The starting design is an antibody Fv modelled against a mostly helical FIMAH domain-containing protein from Bacillaceae, with both chains touching the target. Every structure and binding effect described here is a computational prediction, not a measurement.

Target: MQSLVDKFYDKGAIENEEAFNALTIHLTSISHFEDEAARDKVVKHANGFKNLLNHYQSEEWITEEAYDSLMLQANLLIEKWQS

Starting design: VH: QVQLVQSGAEVKKPGASVKVSCKASGYTFTKHLISWVRQAPGQGLEWMGVINKRDSTDYAQKLQGRVTMTTDTSTSTAYMELRSLRSDDTAVYYCARLKIQDGGVWGQGTTVTVSS VL: DIQMTQSPSSLSASVGDRVTITCRASEDVLSDLSWYQQKPGKAPKLLIYAASNLATGVPSRFSGSGSGTDFTLTISSLQPEDFATYYCQQMFYGETFGQGTKLEIK

Here is the predicted structure of the unmutated complex.
């Protein structure tokens, strides 16, 4: 997921450094809890990431392509750790 | 120039429902993330929920099951309905299009009074 | 839902004072925290977003710091127009507010 955020930022689909940094911080937190196998924390932080995507979409700080792609990955992650 | 204009004050009895409207004015409404916040007399701000551009909603746990948020793009209007009203639902209800860097646009507030 | 607890609930200060207000989250909210100012009869005004970023048009005497669960709003030299109620709001999961801090003239 971090590689997608990097790619979208590099091609301008994530339009500013503040959005990129915030998304990166969220993904770093998710990765930390994945490494600990902390199911509840992974799901909660993935939902936090989705909330951030909703705000950035509303502000047009990310493109619809970036929103749809990252939202799909976040939902797949939640499904993986809830099951 | 850009405003969110809310419906007028309402007086309700316990057990009733209220539906507050929030109409965009001064621009063509594109569907945005809309937050709803209330403030009881003399109290702090209480987040009620949010509806995103794709009509996905997230509600405060306290209100889950009693609140419904919707949008109507054809009329540039967002709605918040609160059911099974209680006296502690007496508050000013705000809609807001929050913007990250400047706080966005807030409606003028709608006073809802719940009394027997 | 994530609970936000502000300290103090009220504060008296004089023009020119340095003021700090704290906000504690019941769980980690990363840096997803905003600070608002509200004056009576008016909608809240954003001061700080993402814990430390100054909102558009807000004077530089306002600053924010912190991450995780502990956050601070600082006013470096209090002005007459700064007497208001201040709220933190976490933007991580839900969007819950602190209970507010009323800042009054001494």
């Amino acid at each position: 997921m971090q590689s997608l955020v990097d790619k979208f930022y590099d091609k301008g689909a994530i339009e500013n450094e503040e959005a990129f940094n915030a998304l990166t911080i969220h993904l770093t937190s998710i990765s930390h809890f994945e490494d600990e196998a902390a199911r509840d924390k992974v799901v909660k932080h993935a939902n936090g990431f989705k909330n951030l995507l909703n705000h950035y979409q509303s502000e047009e700080w990310i493109t619809e392509e970036a929103y749809d792609s990252l939202m799909l990955q976040a939902n797949l992650l939640i499904e993986k750790w809830q099951s | 120039q850009v405003q969110l204009v809310q419906s007028g004050a309402e007086v309700k009895k316990p057990g009733a429902s209220v539906k507050v409207s929030c109409k965009a004015s001064g621009y063509t409404f594109t569907k945005h993330l809309i937050s709803w916040v209330r403030q009881a007399p003399g109290q702090g701000l209480e987040w009620m929920g949010v509806i995103n551009k794709r009509d996905s909603t997230d509600y405060a746990q306290k209100l889950q099951g009693r609140v419904t948020m919707t949008t109507d793009t054809s009329t540039s209007t967002a709605y918040m309905e609160l059911r099974s009203l209680r006296s502690d639902d007496t508050a000013v209800y705000y809609c807001a299009r929050l913007k990250i860097q400047d706080g966005g646009v807030w409606g003028q507030g709608t006073t809802v009074t719940v009394s027997s | 839902d994530i609970q936000m607890t502000q300290s103090p609930s009220s504060l008296s200060a004089s023009v020119g004072d340095r003021v700090t207000i704290t906000c504690r989250a019941s769980e980690d909210v990363l840096s997803d925290l905003s600070w608002y100012q509200q004056k009576p009869g008016k909608a809240p005004k954003l001061l700080i977003y993402a814990a430390s970023n100054l909102a558009t048009g807000v004077p530089s005497r306002f600053s924010g710091s912190g991450s995780g669960t502990d956050f601070t709003l600082t006013i470096s030299s209090l002005q007459p127009e700064d007497f208001a109620t201040y709220y933190c709001q976490q933007m991580f999961y839900g969007e819950t507010f602190g209970q507010g801090t009323k800042l009054e003239i001494k």

Numbering runs sequentially along each chain. The heavy chain covers the target from Asn54 to Asp68, including acidic Glu59, Glu64 and Asp68. The light chain lies across target Glu18, His26 and the helix from Lys44 to Asn51, and both chains meet at target His55. Each step mutates the baseline, the best design so far.

Step 1 combines heavy-chain Q101L with light-chain E27N. Gln101 rests against target Trp61, and Glu27 forms a salt bridge with target Lys44. Predicted affinity is far lower, and the variant cannot be placed reliably. Losing the charge pair may contribute, but the two mutations cannot be judged separately.

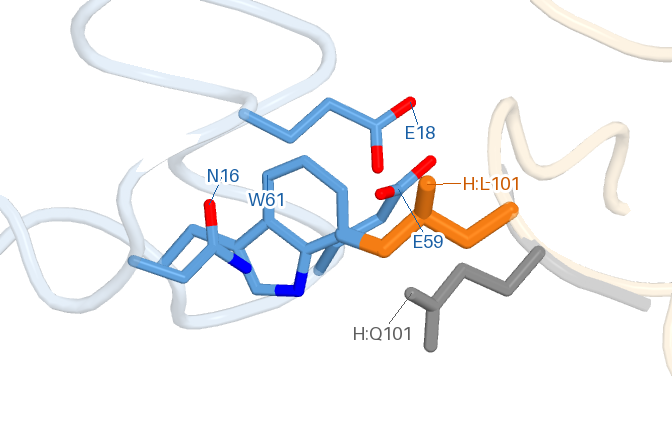
Heavy-chain Q101L near target Glu59 and Trp61, with the old side chain gray, the new one orange and target residues blue. Each close-up shows one of several predicted models, with close polar atoms joined by dashes; the text follows the consensus of the predictions, so the two can differ.

Step 2 makes heavy-chain K53R and light-chain E95Q. Lys53 touches target Gln57 and pairs with Glu64, while Glu95 hydrogen-bonds to target His55. Together they are predicted to weaken binding greatly. Both are chemically conservative, and without a dependable model of the complex the loss goes unexplained.

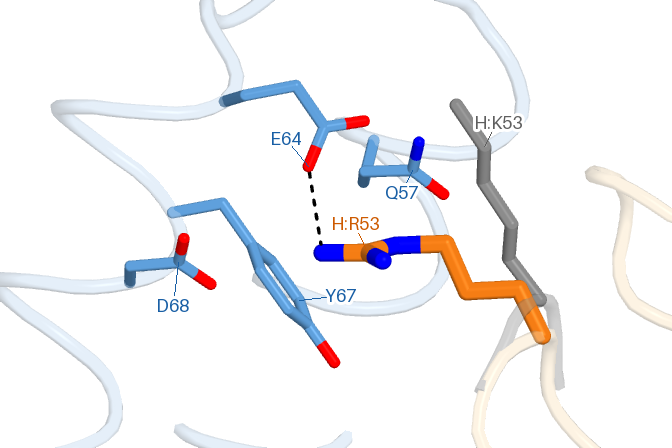
Heavy-chain K53R with target Gln57, Glu64, Tyr67 and Asp68.

Step 3 tries heavy-chain K99N, where lysine lies along target Glu59, and light-chain D32S, where aspartate hydrogen-bonds to target His26. This is a much poorer predicted binder, with no trustworthy binding geometry. Both replacements are shorter and uncharged, so they may fall short of their partners.

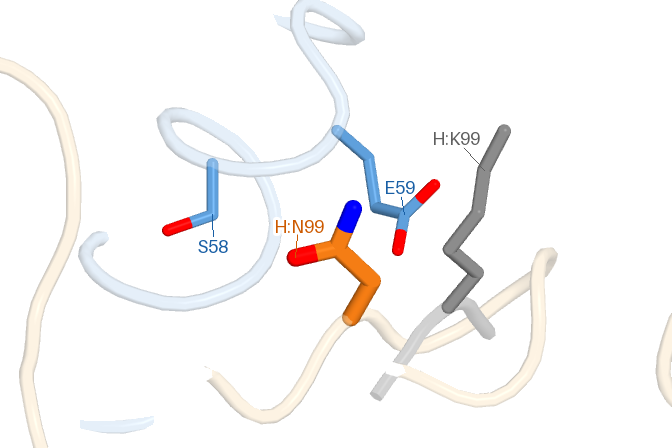
Heavy-chain K99N beside target Ser58 and Glu59.

Step 4 pairs heavy-chain L33F with light-chain E95R. Leu33 sits against target Asn54 and His55 and makes a backbone hydrogen bond with Ser58; Glu95 also engages His55. Predicted affinity drops sharply and the pose becomes uncertain. Added bulk at position 33 or the charge reversal at 95 could be responsible.

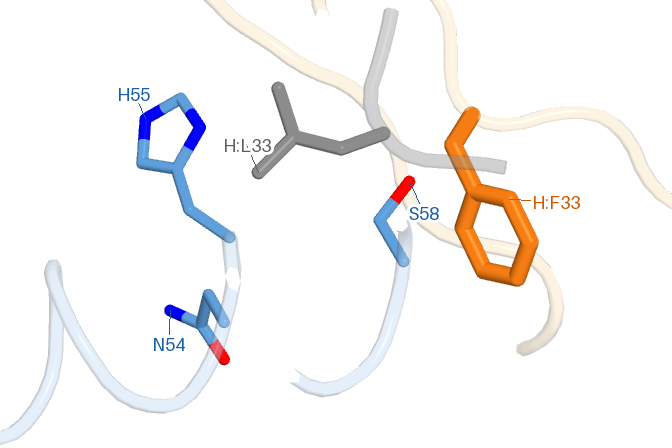
Heavy-chain L33F, laid onto the baseline pose, with target Asn54, His55 and Ser58.

Step 5 changes the same two neighbours of target His55 through heavy-chain L33A and light-chain E95N. Binding is predicted to be far weaker, again without a settled pose. Shortening both side chains may leave the histidine with too little support.

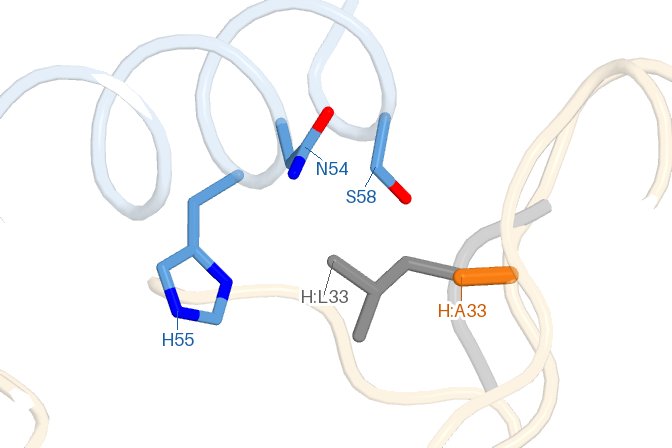
Heavy-chain L33A with target Asn54, His55 and Ser58.

Step 6 joins heavy-chain L33F, beside target Asn54 and His55, to light-chain L30E. Leu30 nestles among target His26, Ser29 and His45. The variant is a far poorer predicted binder whose placement is unreliable. Glutamate puts a charge where a nonpolar side chain fitted, which may be costly, although the phenylalanine is also suspect.

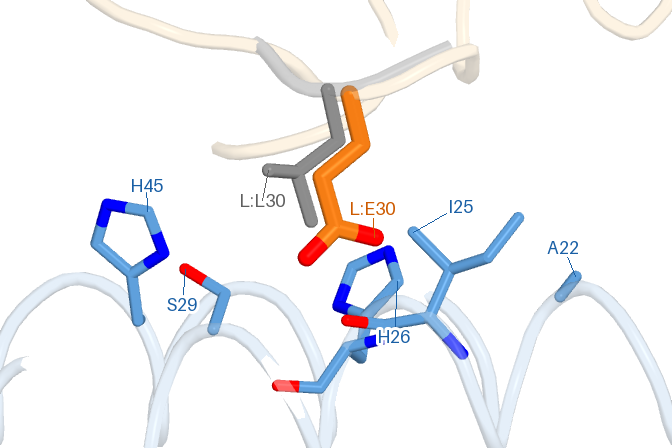
Light-chain L30E, laid onto the baseline pose, with target Ile25, His26, Ser29 and His45.

Step 7 puts light-chain L30E, at that same histidine-lined patch, together with light-chain Y93P, whose tyrosine contacts target Asn47. Predicted affinity is much lower, and no convincing complex emerges. Two losses now share L30E, which suggests that leucine suits the site better, though proline could also distort CDR-L3.

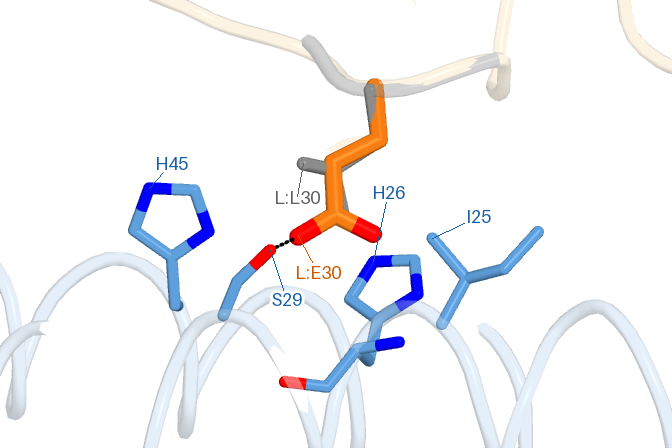
Light-chain L30E among target Ile25, His26, Ser29 and His45.

Step 8 introduces heavy-chain I100V and light-chain Y49Q. Ile100 touches target His55, Glu59 and Trp61, and the framework residue Tyr49 lies against target Glu18 and hydrogen-bonds to it. The pair is predicted to weaken binding. Val100 keeps Glu59 and Trp61, adding a backbone hydrogen bond to the former, but loses His55. Gln49 leaves Glu18 and only grazes the target. The smaller side chains probably cover too little surface.

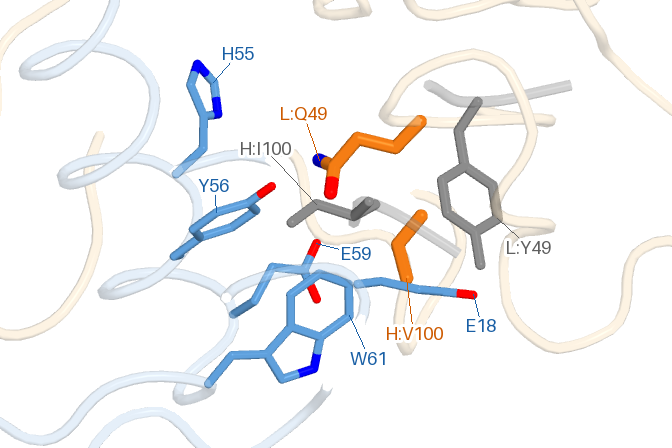
Heavy-chain I100V and light-chain Y49Q with target Glu18, His55, Glu59 and Trp61.

Step 9 tests heavy-chain L33A with light-chain G94P. Leu33 contacts target Asn54, His55 and Ser58, whereas Gly94 just brushes target Asn51. Predicted affinity is essentially unchanged, so the starting design remains the baseline. Ala33 keeps only the backbone bond to Ser58, and Pro94 stays peripheral. New salt bridges, from heavy-chain Lys31 to target Glu60 and light-chain Glu27 to target Lys41, may compensate. Alanine is tolerated here, which shifts suspicion for step 5 toward E95N.

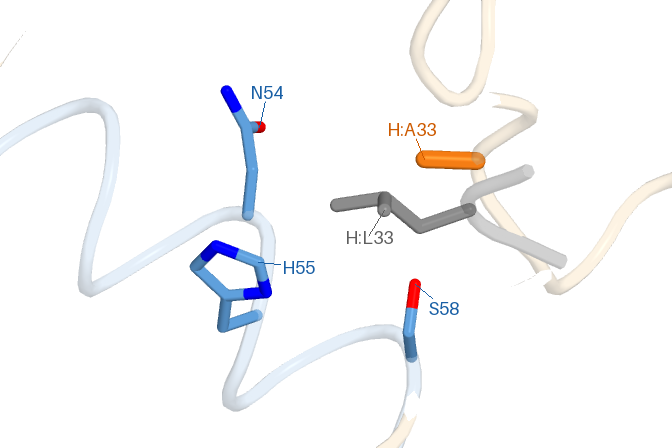
Heavy-chain L33A next to target Asn54, His55 and Ser58.

Step 10 makes light-chain F92L and Y93D in CDR-L3. Phe92 contacts target His26, Lys44, His45 and Gly48, and Tyr93 leans on target Asn47. The variant is a better predicted binder and becomes the baseline. Leu92 gives up His26 but keeps the rest and forms a backbone-to-backbone hydrogen bond with Gly48. Asp93 hydrogen-bonds to Asn47 and lies against Lys44. Glycine leaves a helix surface exposed, and the smaller leucine may let the loop settle closer while aspartate complements the nearby positive charge.

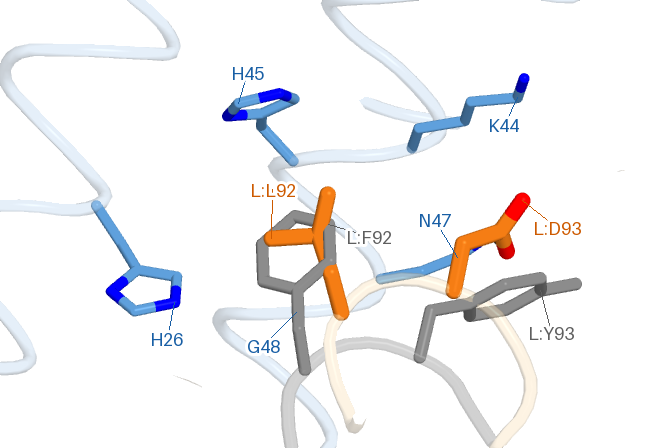
Light-chain F92L and Y93D with target His26, Lys44, His45, Asn47 and Gly48.

Step 11 applies heavy-chain L33W and K99L, replacing the leucine on target Asn54 and His55 and the lysine along target Glu59. Predicted affinity falls steeply. Trp33 keeps the leucine's partners, but heavy-chain Asn52 loses its hydrogen bonds to target Asn54 and Tyr67. Leu99 makes little contact, and heavy-chain Asp102 ends up near the like-charged Glu59. The large ring may displace CDR-H2, and removing lysine may leave neighbouring acids unbalanced.

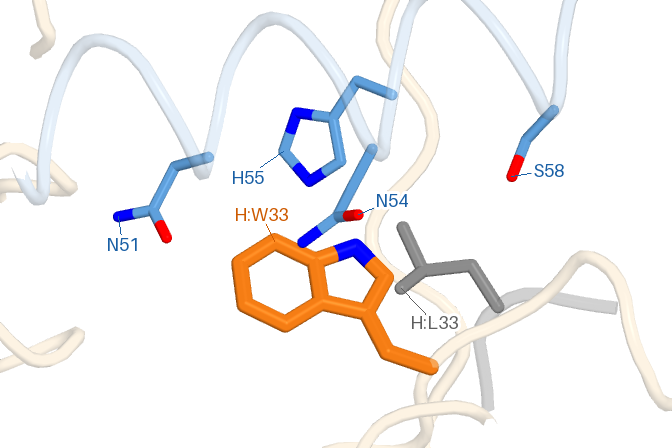
Heavy-chain L33W with target Asn51, Asn54, His55 and Ser58.

Step 12 combines heavy-chain Q101S with the light-chain reversion L92F. In this baseline, Gln101 touches target Trp61 and makes a backbone hydrogen bond with Glu59, while Leu92 has its backbone bond to target Gly48. The combination is predicted to weaken binding substantially. Ser101 keeps Trp61 but loses the Glu59 bond. Phe92 regains His26 and trades the Gly48 bond for one to Asn51, and heavy-chain Asn52 again loses its hydrogen bonds. The ring may shift how the whole Fv sits, though the serine's share is unknown.

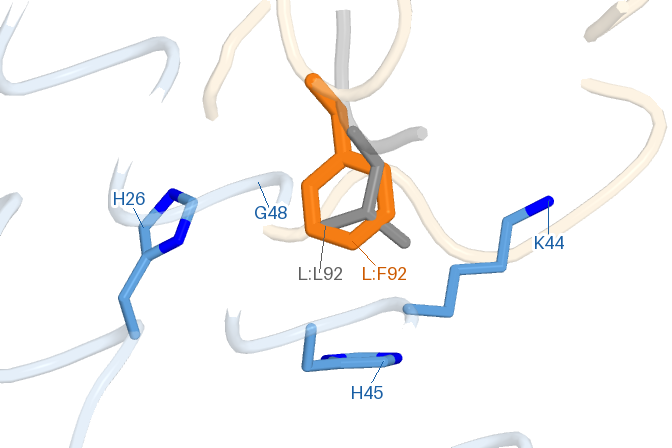
Light-chain L92F with target His26, Lys44, His45 and Gly48.

Step 13 brings in light-chain N53K and E95Y. Asn53 hydrogen-bonds to target Glu18, and Glu95 now only skims target Asn51 and His55. Predicted affinity is higher, and both mutations enter the baseline. Lys53 forms a salt bridge with Glu18, while light-chain Tyr49 eases away from that residue. Tyr95 lies against Asn51 and His55 and hydrogen-bonds to the histidine. Charge pairing may help, as may a ring that offers a broad surface lacking in the glutamine, arginine and asparagine tried earlier.

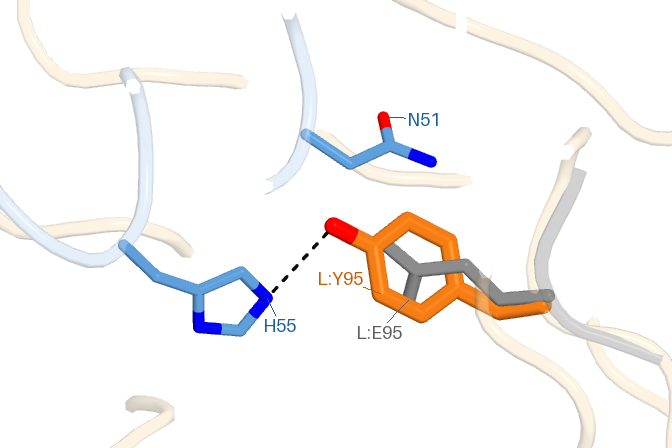
Light-chain E95Y with target Asn51 and His55.

Step 14 makes heavy-chain K31N and I100F. Lys31 has no lasting target contact; Ile100 touches target His55, Tyr56, Glu59 and Trp61 and has a backbone bond to Glu59. The mutations are predicted to strengthen binding and are carried forward. Asn31 reaches target Gln57, and Phe100 retains all of isoleucine's contacts except Trp61. An aromatic ring may fit His55 and Tyr56 more snugly, consistent with the loss seen in the valine variant, but the contacts do not settle which mutation matters.

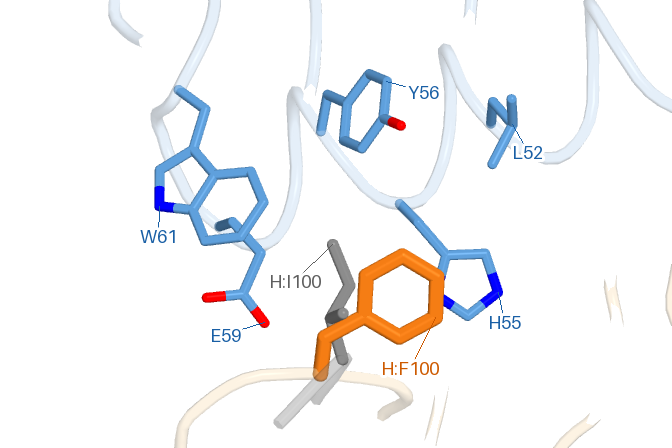
Heavy-chain I100F with target Leu52, His55, Tyr56, Glu59 and Trp61.

Step 15 pairs heavy-chain Q101S with light-chain M91I. Gln101 engages target Glu59 and Trp61, and Met91 lies across target Asn51, Leu52 and His55. Predicted affinity stays about level, and the baseline stands. Ile91 keeps only a backbone bond to Asn51, and heavy-chain Phe100 loses some packing. Ser101 leaves Trp61 but adds a hydrogen bond to Glu59, and heavy-chain Asn31 gains one to target Glu60, perhaps offsetting those losses. Serine's tolerance here points toward L92F as the larger problem in step 12.

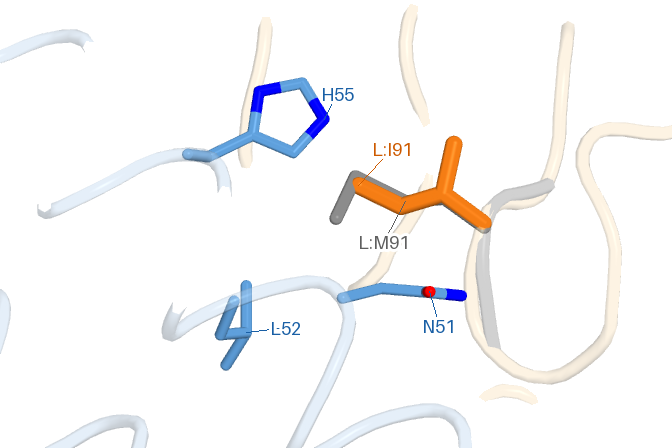
Light-chain M91I with target Asn51, Leu52 and His55.

The best design overall comes from step 14 and carries heavy-chain K31N and I100F with light-chain N53K, F92L, Y93D and E95Y. It is a far better predicted binder than the start, and its interface is modelled with confidence.

Final design: VH: QVQLVQSGAEVKKPGASVKVSCKASGYTFTNHLISWVRQAPGQGLEWMGVINKRDSTDYAQKLQGRVTMTTDTSTSTAYMELRSLRSDDTAVYYCARLKFQDGGVWGQGTTVTVSS VL: DIQMTQSPSSLSASVGDRVTITCRASEDVLSDLSWYQQKPGKAPKLLIYAASKLATGVPSRFSGSGSGTDFTLTISSLQPEDFATYYCQQMLDGYTFGQGTKLEIK

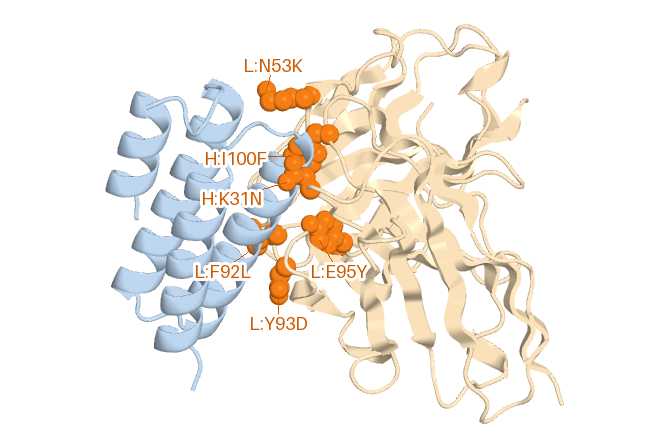
The final complex, with the target pale blue, the binder pale orange and side chains that differ from the start as orange spheres.

Since mutations always come in pairs, preferences at single positions are inferences. The predictions favor surrounding target His55 with nonpolar and aromatic side chains: heavy-chain Leu33 and Phe100, and light-chain Met91 and Tyr95, the last also supplying a hydrogen bond. They favor a compact light-chain Leu92 over target Gly48, and light-chain Leu30 between target His26 and His45.

Around this core, they favor complementary charge. Light-chain Glu27 and Asp93 face the target's Lys41 and Lys44 patch, heavy-chain Lys53 and Arg54 meet Glu64 and Asp68, heavy-chain Lys99 flanks Glu59, and light-chain Lys53 joins Tyr49 at Glu18. Light-chain Asp32 and heavy-chain Asn52 add hydrogen bonds to target His26 and Asn54, respectively.

The predictions argue against aromatic bulk at heavy-chain 33 or light-chain 92, an acid at light-chain 30, removing the charge at heavy-chain 99, and shrinking heavy-chain 100 together with light-chain 49.